Q: The target is the bacillithiol system redox-active protein YtxJ from Paenibacillus.

Target sequence: MKHPMPLVTIKQWEEALTGSAGLPVLVFKHSSLCSVSSGAYDELAAWLEDAVTLSLSCFVVDVVEYSAVSQAIAASVGIRHESPQTLFIENGIVTWHASHWSITYSALEDHLGNHCEK

Starting minibinder: GELLRMLRREKDILDAADYELVSDAEAIRRRLVIVRERLRRAGGGEAADAARAEIAQLKRDLARDERLIPRVRAVLPIVRAAYEEERGRYENQ

Folding the sequences together gives this model.
Amino acid sequence: MKHPMPLVTIKQWEEALTGSAGLPVLVFKHSSLCSVSSGAYDELAAWLEDAVTLSLSCFVVDVVEYSAVSQAIAASVGIRHESPQTLFIENGIVTWHASHWSITYSALEDHLGNHCEK
Amino acid sequence: GELLRMLRREKDILDAADYELVSDAEAIRRRLVIVRERLRRAGGGEAADAARAEIAQLKRDLARDERLIPRVRAVLPIVRAAYEEERGRYENQ
């Protein structure tokens, strides 16, 4: 299954962050309220759908509905909150992030292609 | 109680909605500056057509945000006040 798993509790986020020591984590922050996020989500979804094998775990958080989780993410990793935003986490550290119109299929492929077998 | 938790959740959702809509509108305004310059440089052709289409979509998205912000801002102080009143009742017990 190649859909992001929702993060709806701080505990789920803490488990994802801890798990990033074993398998890298990709977090997508989006707003169901703002239509601008849908373009970025389409880019991510297309990239995930092209993968035969992924060597990462992918999560999504709704920054309006679950703002406490979104704030906890920003506080944990020290990256300024934006929406839409994607954060790539290895061993508890963000090693790549992109926001708004920088979230493209090409950017995902260029930075994360080594975690995606097509 | 239940009432305090419900008011806190509603307040948090409205606070987040206000923040996210304002931030989204600001991002769109910055993007419009970029795409309008791209249009000027393109002059014509497929690049100009693509820039015009993006500008049209950005303007629709911005207009939506600008309609929603005052609606959120009309409700938010009412919910905030209700939350603070209920929280104060708990602190006085």

All structures and outcomes here are computed predictions, not measurements.

In the binder's first helix, R9 forms a salt bridge with target E65, while E20 lies against target V63 and V64 and hydrogen-bonds to H81. Can R9L/E20R be regarded as beneficial?

A: No, it is predicted to be very detrimental, and no reliable pose emerges. Removing the salt bridge and reversing the charge at position 20 could both contribute.

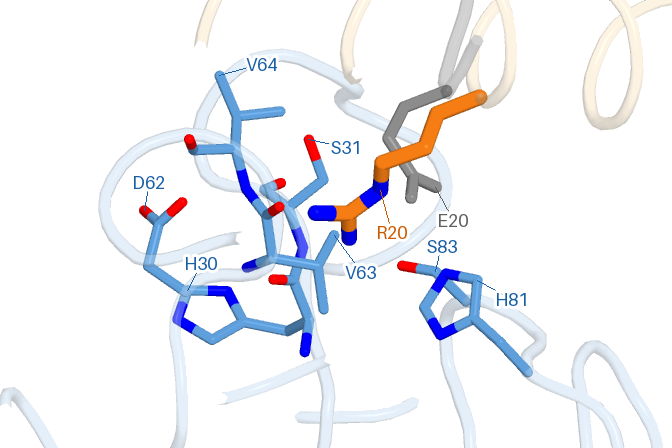
E20R overlaid on the earlier pose, with the old side chain gray, the new one orange, and target residues including V63, V64 and H81 blue. Only one of the repeated predictions is pictured each time, with dashes for its possible hydrogen bonds; only those that persist from model to model count as bonds in the text.

Q: Binder A16 touches target V64, and L58, in the second helix, touches target W101. Does A16Y/L58Y favour or disfavour binding?

A: It strongly disfavours predicted binding, leaving the placement uncertain. One or both tyrosines may be too bulky.

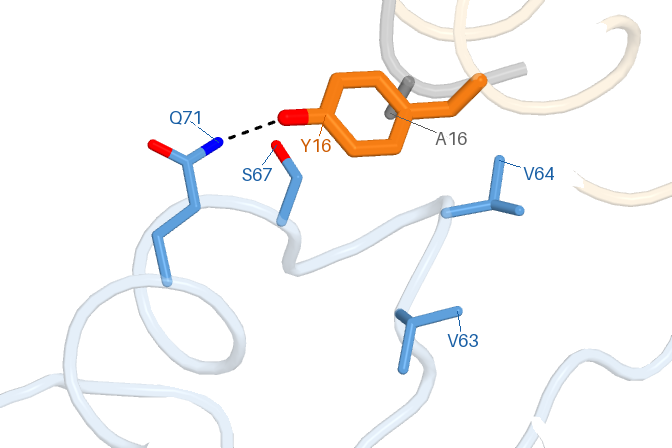
A16Y beside target V63, V64, S67 and Q71.

Q: Binder R31 rests on target W101, and L68 has no stable contact. Is binding preserved, improved or reduced following R31P/L68I?

A: Greatly reduced, the prediction says. P31 still meets target W101, so the contacts don't explain it, though proline may distort the first helix.

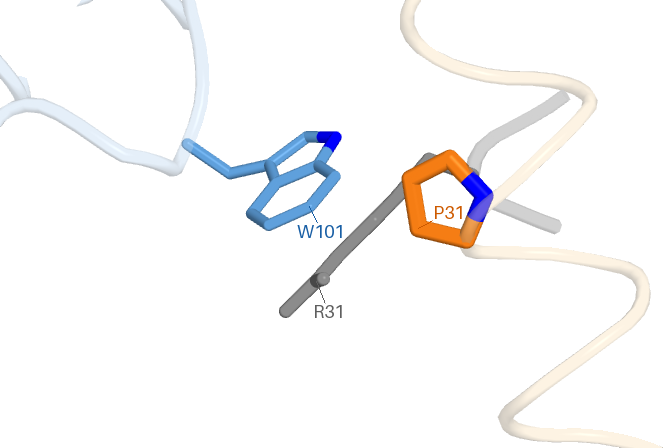
R31P beside target W101.

Q: Binder A27 sits against target H100 and W101, while E66 has no lasting contact. Is A27M/E66L tighter, looser or the same?

A: Tighter, as modelled, and it becomes the best design so far. M27 keeps those neighbours and reaches target V36, while binder D61 settles against target S35. Methionine may suit this largely nonpolar patch, but its effect can't be separated from that of E66L.

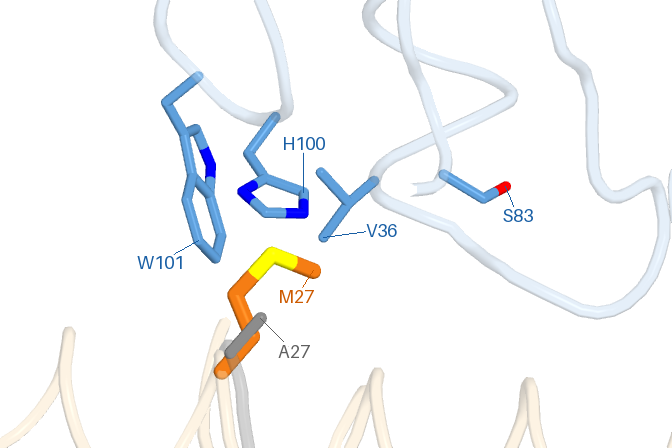
A27M among target V36, H100 and W101.

Q: How does R9N/E20H stack up against that design? It replaces the binder's partners for target E65 and H81.

A: Far behind in predicted binding, with no dependable pose. Asparagine cannot form the salt bridge, and histidine may be a poor stand-in for glutamate.

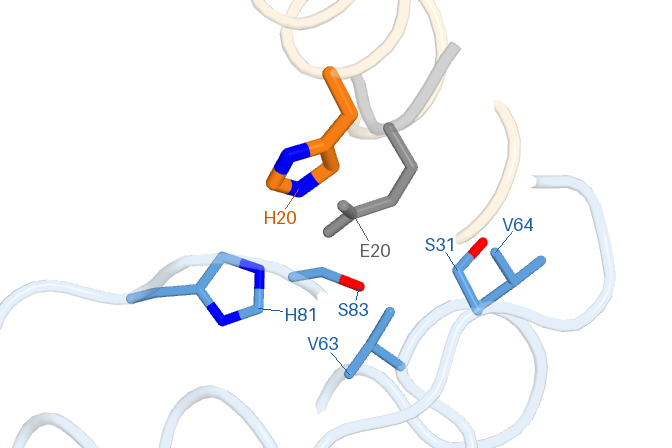
E20H overlaid on the earlier pose, near target V63, V64 and H81.

Q: Binder R9 pairs with target E65, and D12 grazes target S67. Would skipping R9Y/D12L mean missing a better binder?

A: No, it is expected to bind about the same. Y9 only brushes target E65, as L12 does S67, so the salt bridge appears dispensable.

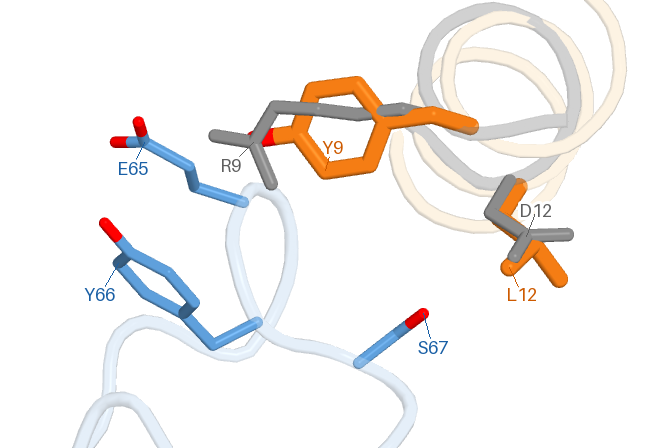
R9Y/D12L near target E65, Y66 and S67.

Q: Binder A16 and L21 touch target V64 and L33, respectively. Is A16M/L21M beneficial?

A: No, it is computed to be detrimental. Both contacts persist, M16 reaches target S67, and binder E20 gains a hydrogen bond to target S83, but binder M27 loses target V36. The longer side chains may shift how the helix sits.

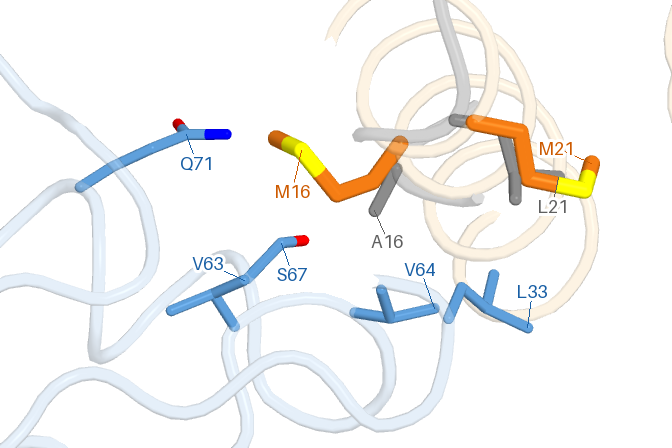
A16M/L21M near target L33, V64 and S67.

Q: Binder E26 has no stable contact, while M27 touches target V36, H100 and W101. Does E26R/M27A favour binding?

A: It is predicted to disfavour it strongly. A27 keeps target H100 and W101 but loses V36, and binder Y19 comes to rest on target H81. These modest shifts hardly explain the drop, so the charge reversal at 26 may matter.

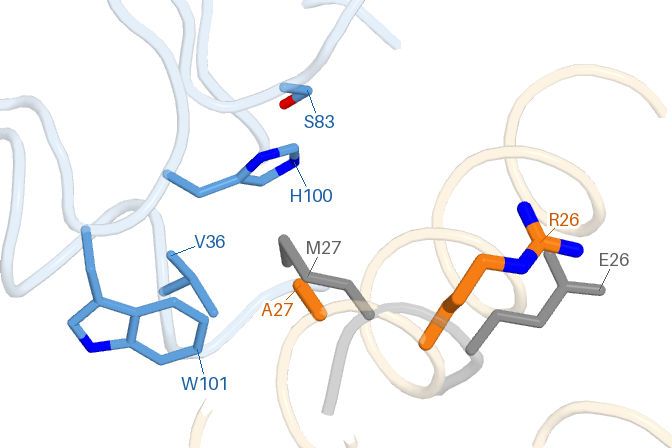
E26R/M27A with target V36, H100 and W101.

Q: E20K/M27Q changes the binder residues facing target H81 and the patch around W101. Is binding preserved, improved or reduced?

A: Sharply reduced in the prediction, with no trustworthy placement. Lysine cannot accept a hydrogen bond as glutamate can, and the more polar glutamine may add to the cost.

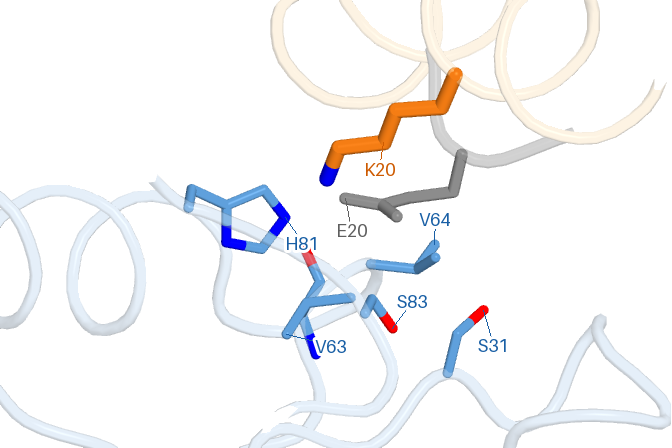
E20K overlaid on the earlier pose, near target V63, V64 and H81.

Q: Neither R36 in the binder's first helix nor Y90 in its second touches the target consistently. What's the verdict on R36K/Y90S?

A: Tighter, by prediction, so both changes join A27M/E66L in the best design so far. The new residues make no lasting contact either, leaving the gain unexplained.

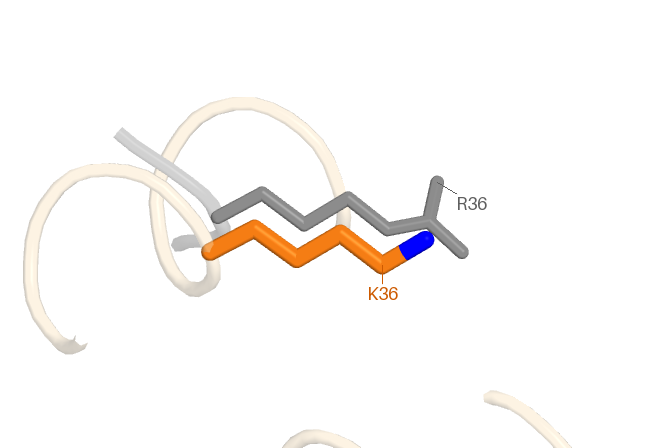
R36K, with no target residue close enough to show.

Q: Binder D24 lies against target C34, and A63 has no stable contact. How does D24A/A63R compare with the best design so far?

A: Roughly level in modelled binding, so it isn't kept. A24 only grazes target C34, binder R9 loses its packing against target E65, and binder E20 gains a hydrogen bond to target S83. The acid at 24 seems optional here.

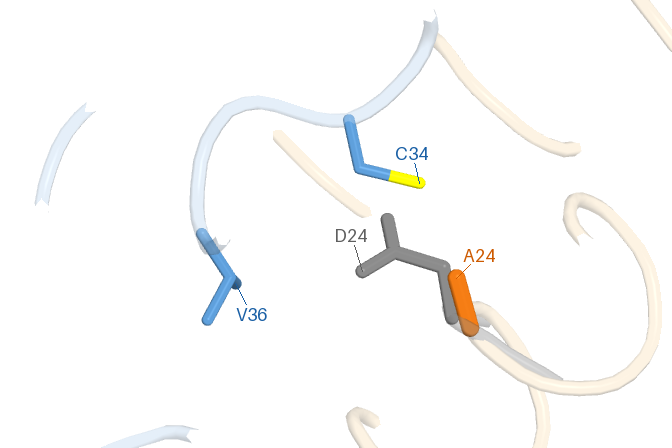
D24A beside target C34 and V36.

Q: Binder E20 meets target V63, V64 and H81, while R64 leans on target L33 and hydrogen-bonds to its backbone. Would skipping E20D/R64H mean missing a better binder?

A: No, predicted binding declines. D20 keeps target V64 and hydrogen-bonds to S31, but loses V63 and H81. H64 retains only the backbone bond. Binder I28 gains target V36, while R9 loses packing against target E65. Both replacements may simply lack reach.

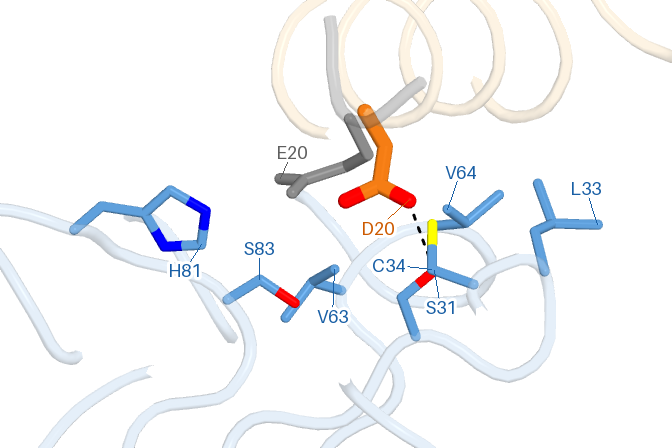
E20D among target S31, V63, V64 and H81.

Q: Binder Y19 brushes target H81, and M27 covers target V36, H100 and W101. Can Y19F/M27A be regarded as beneficial?

A: No, it is predicted to be inconsequential and isn't kept. A27 loses target V36 and R9 its packing against target E65, while binder I28 meets target W101 and E20 hydrogen-bonds to target S83. Methionine thus looks nonessential, which casts suspicion on E26R earlier, although the backgrounds differ.

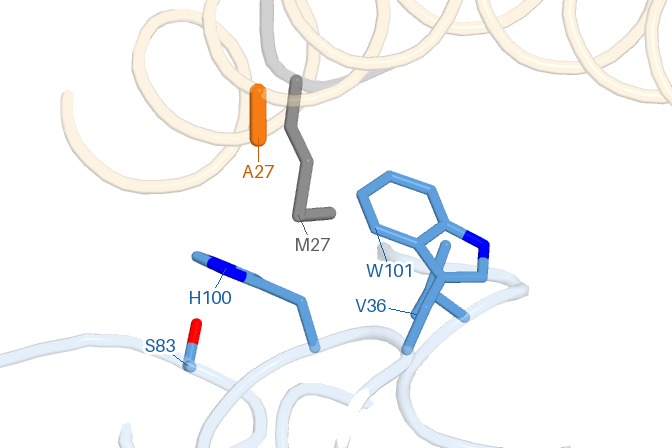
M27A among target V36, H100 and W101.

Q: Binder D24 touches target C34, and D61 hydrogen-bonds to target S35. Does D24E/D61R favour or disfavour binding?

A: It heavily disfavours modelled binding, and the pose is unresolved. A small hydrogen-bond acceptor plausibly suits that serine better than a long, positive arginine, though D24E may also contribute.

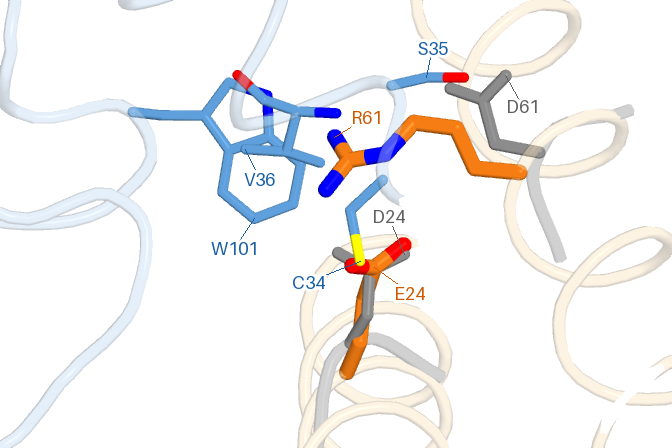
D24E/D61R overlaid on the earlier pose, near target C34, S35, V36 and W101.

Q: Binder E20 bonds to target H81, and M27 lies against the target's V36 and W101 patch. Is binding preserved, improved or reduced following E20D/M27R?

A: Predicted binding is greatly reduced, without a reliable pose. Aspartate may fall short of the histidine, while arginine would bring charge to a largely nonpolar surface.

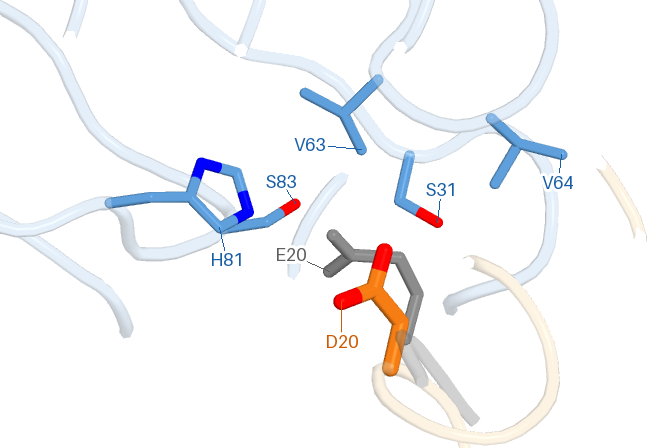
E20D overlaid on the earlier pose, near target S31, V64 and H81.

Q: E20S/D24M replaces the binder acids touching target H81 and C34. Tighter, looser or the same?

A: Much looser, as computed, with no settled placement. Serine is probably too short to do glutamate's job, and methionine may crowd position 24.

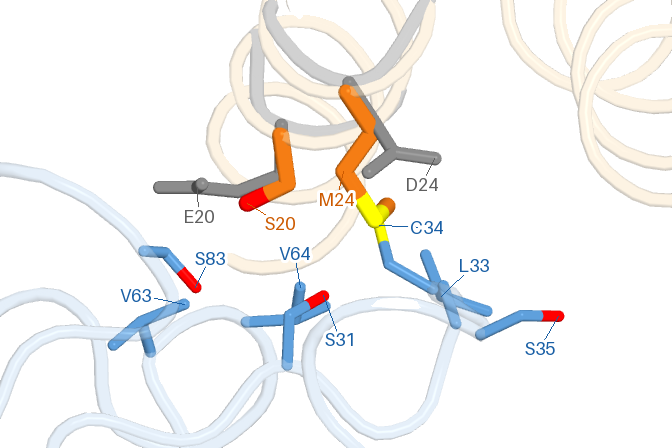
E20S/D24M overlaid on the earlier pose, near target C34, V63 and V64.

Q: Binder E20 contacts target V63, V64 and H81, and R31 rests on target W101. How does E20L/R31M stack up?

A: Far behind the best design so far in the prediction, and its position is uncertain. Leucine might suit the valines but cannot supply the hydrogen bond. The share due to R31M is unknown.

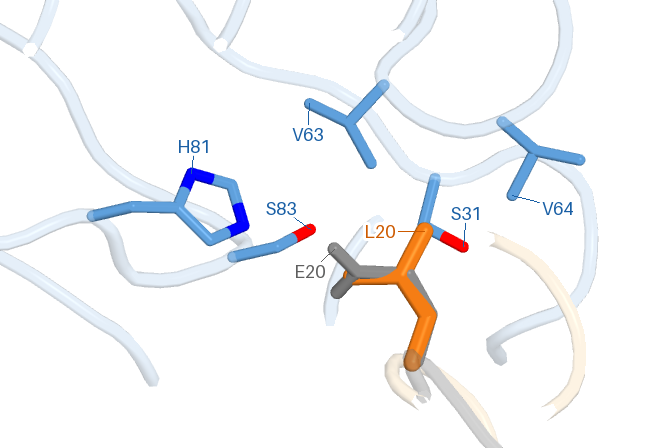
E20L overlaid on the earlier pose, near target V63, V64 and H81.

Q: Binder D12 skims target S67, and E20 bonds to target H81. Would skipping D12L/E20L mean missing a better binder?

A: No, expected binding falls steeply, with no convincing pose. Since D12L was tolerated alongside R9Y, losing the glutamate is the likelier cause.

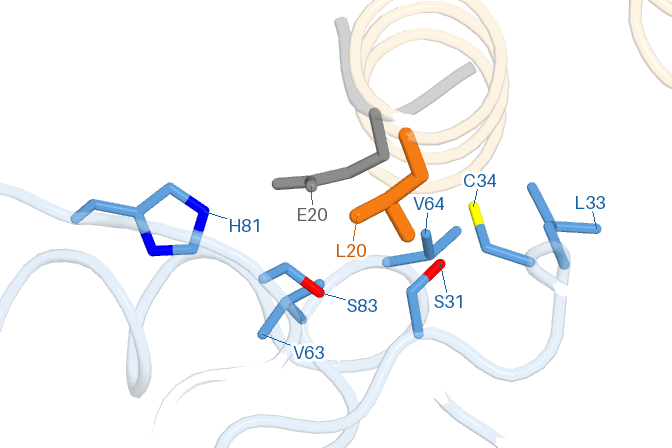
E20L overlaid on the earlier pose, with target S31, V64, H81 and S83.

Q: Binder R30 has no stable contact, while R64 lies against target L33 and bonds to its backbone. Can R30E/R64K be regarded as beneficial?

A: Yes, it is predicted to be beneficial, and both changes are kept. E30 makes no lasting contact, and K64 only grazes target L33. Binder D24 gains a hydrogen bond to the backbone of target V36, and binder M27 trades packing against target W101 for a hydrogen bond through its own backbone. The binder may be seated a little differently, but neither change can be credited alone.

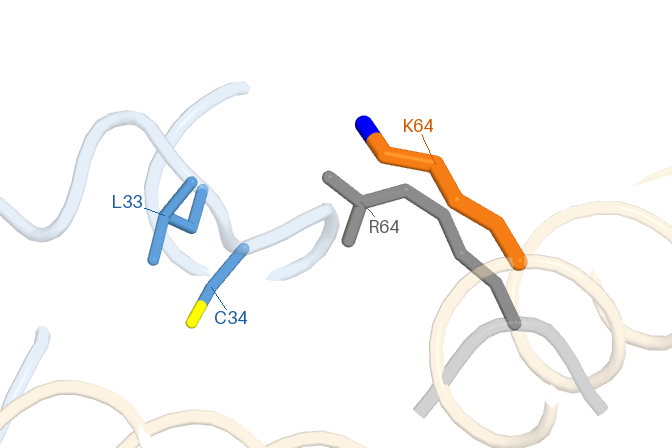
R64K beside target L33 and C34.

Q: Which design is best overall?

A: The one carrying A27M/R30E/R36K/R64K/E66L/Y90S. It is predicted to bind far better than the start, with a confidently modelled interface.

Its sequence: GELLRMLRREKDILDAADYELVSDAEMIRERLVIVKERLRRAGGGEAADAARAEIAQLKRDLAKDLRLIPRVRAVLPIVRAAYEEERGRSENQ

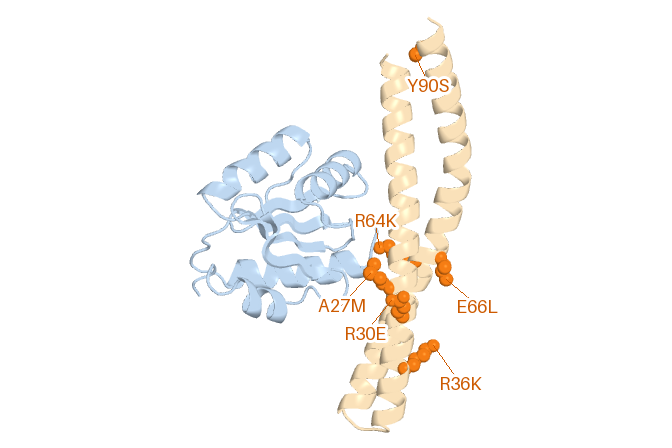
The final complex, with the target pale blue, the binder pale orange and side chains that differ from the start as orange spheres.

Q: What does this target want from a binder?

A: The predictions most clearly favour glutamate at binder position 20, long enough to lie along target S31, V63 and V64 and hydrogen-bond to H81. Every variant replacing it fares worse, though each carries another change too.

Around it, they favour a small residue at binder 16 against target V64, and aspartate at 61 for target S35. Binder D24 touches target C34 and bonds to the backbone of S35 and V36, although alanine was tolerated in an earlier design. Target V36, H100 and W101 form a patch covered by binder M27, R31 and L58, with alanine sometimes adequate at 27. Binder R9 and I13 meet target E65, but the salt bridge seems optional. Positions without direct contact can matter too, for unclear reasons.

With the caution that the changes came in pairs, the predictions argue against replacing binder E20, adding bulk at 16, 24 or 58, putting long polar side chains at 27, placing arginine at 26 or 61, and introducing proline at 31.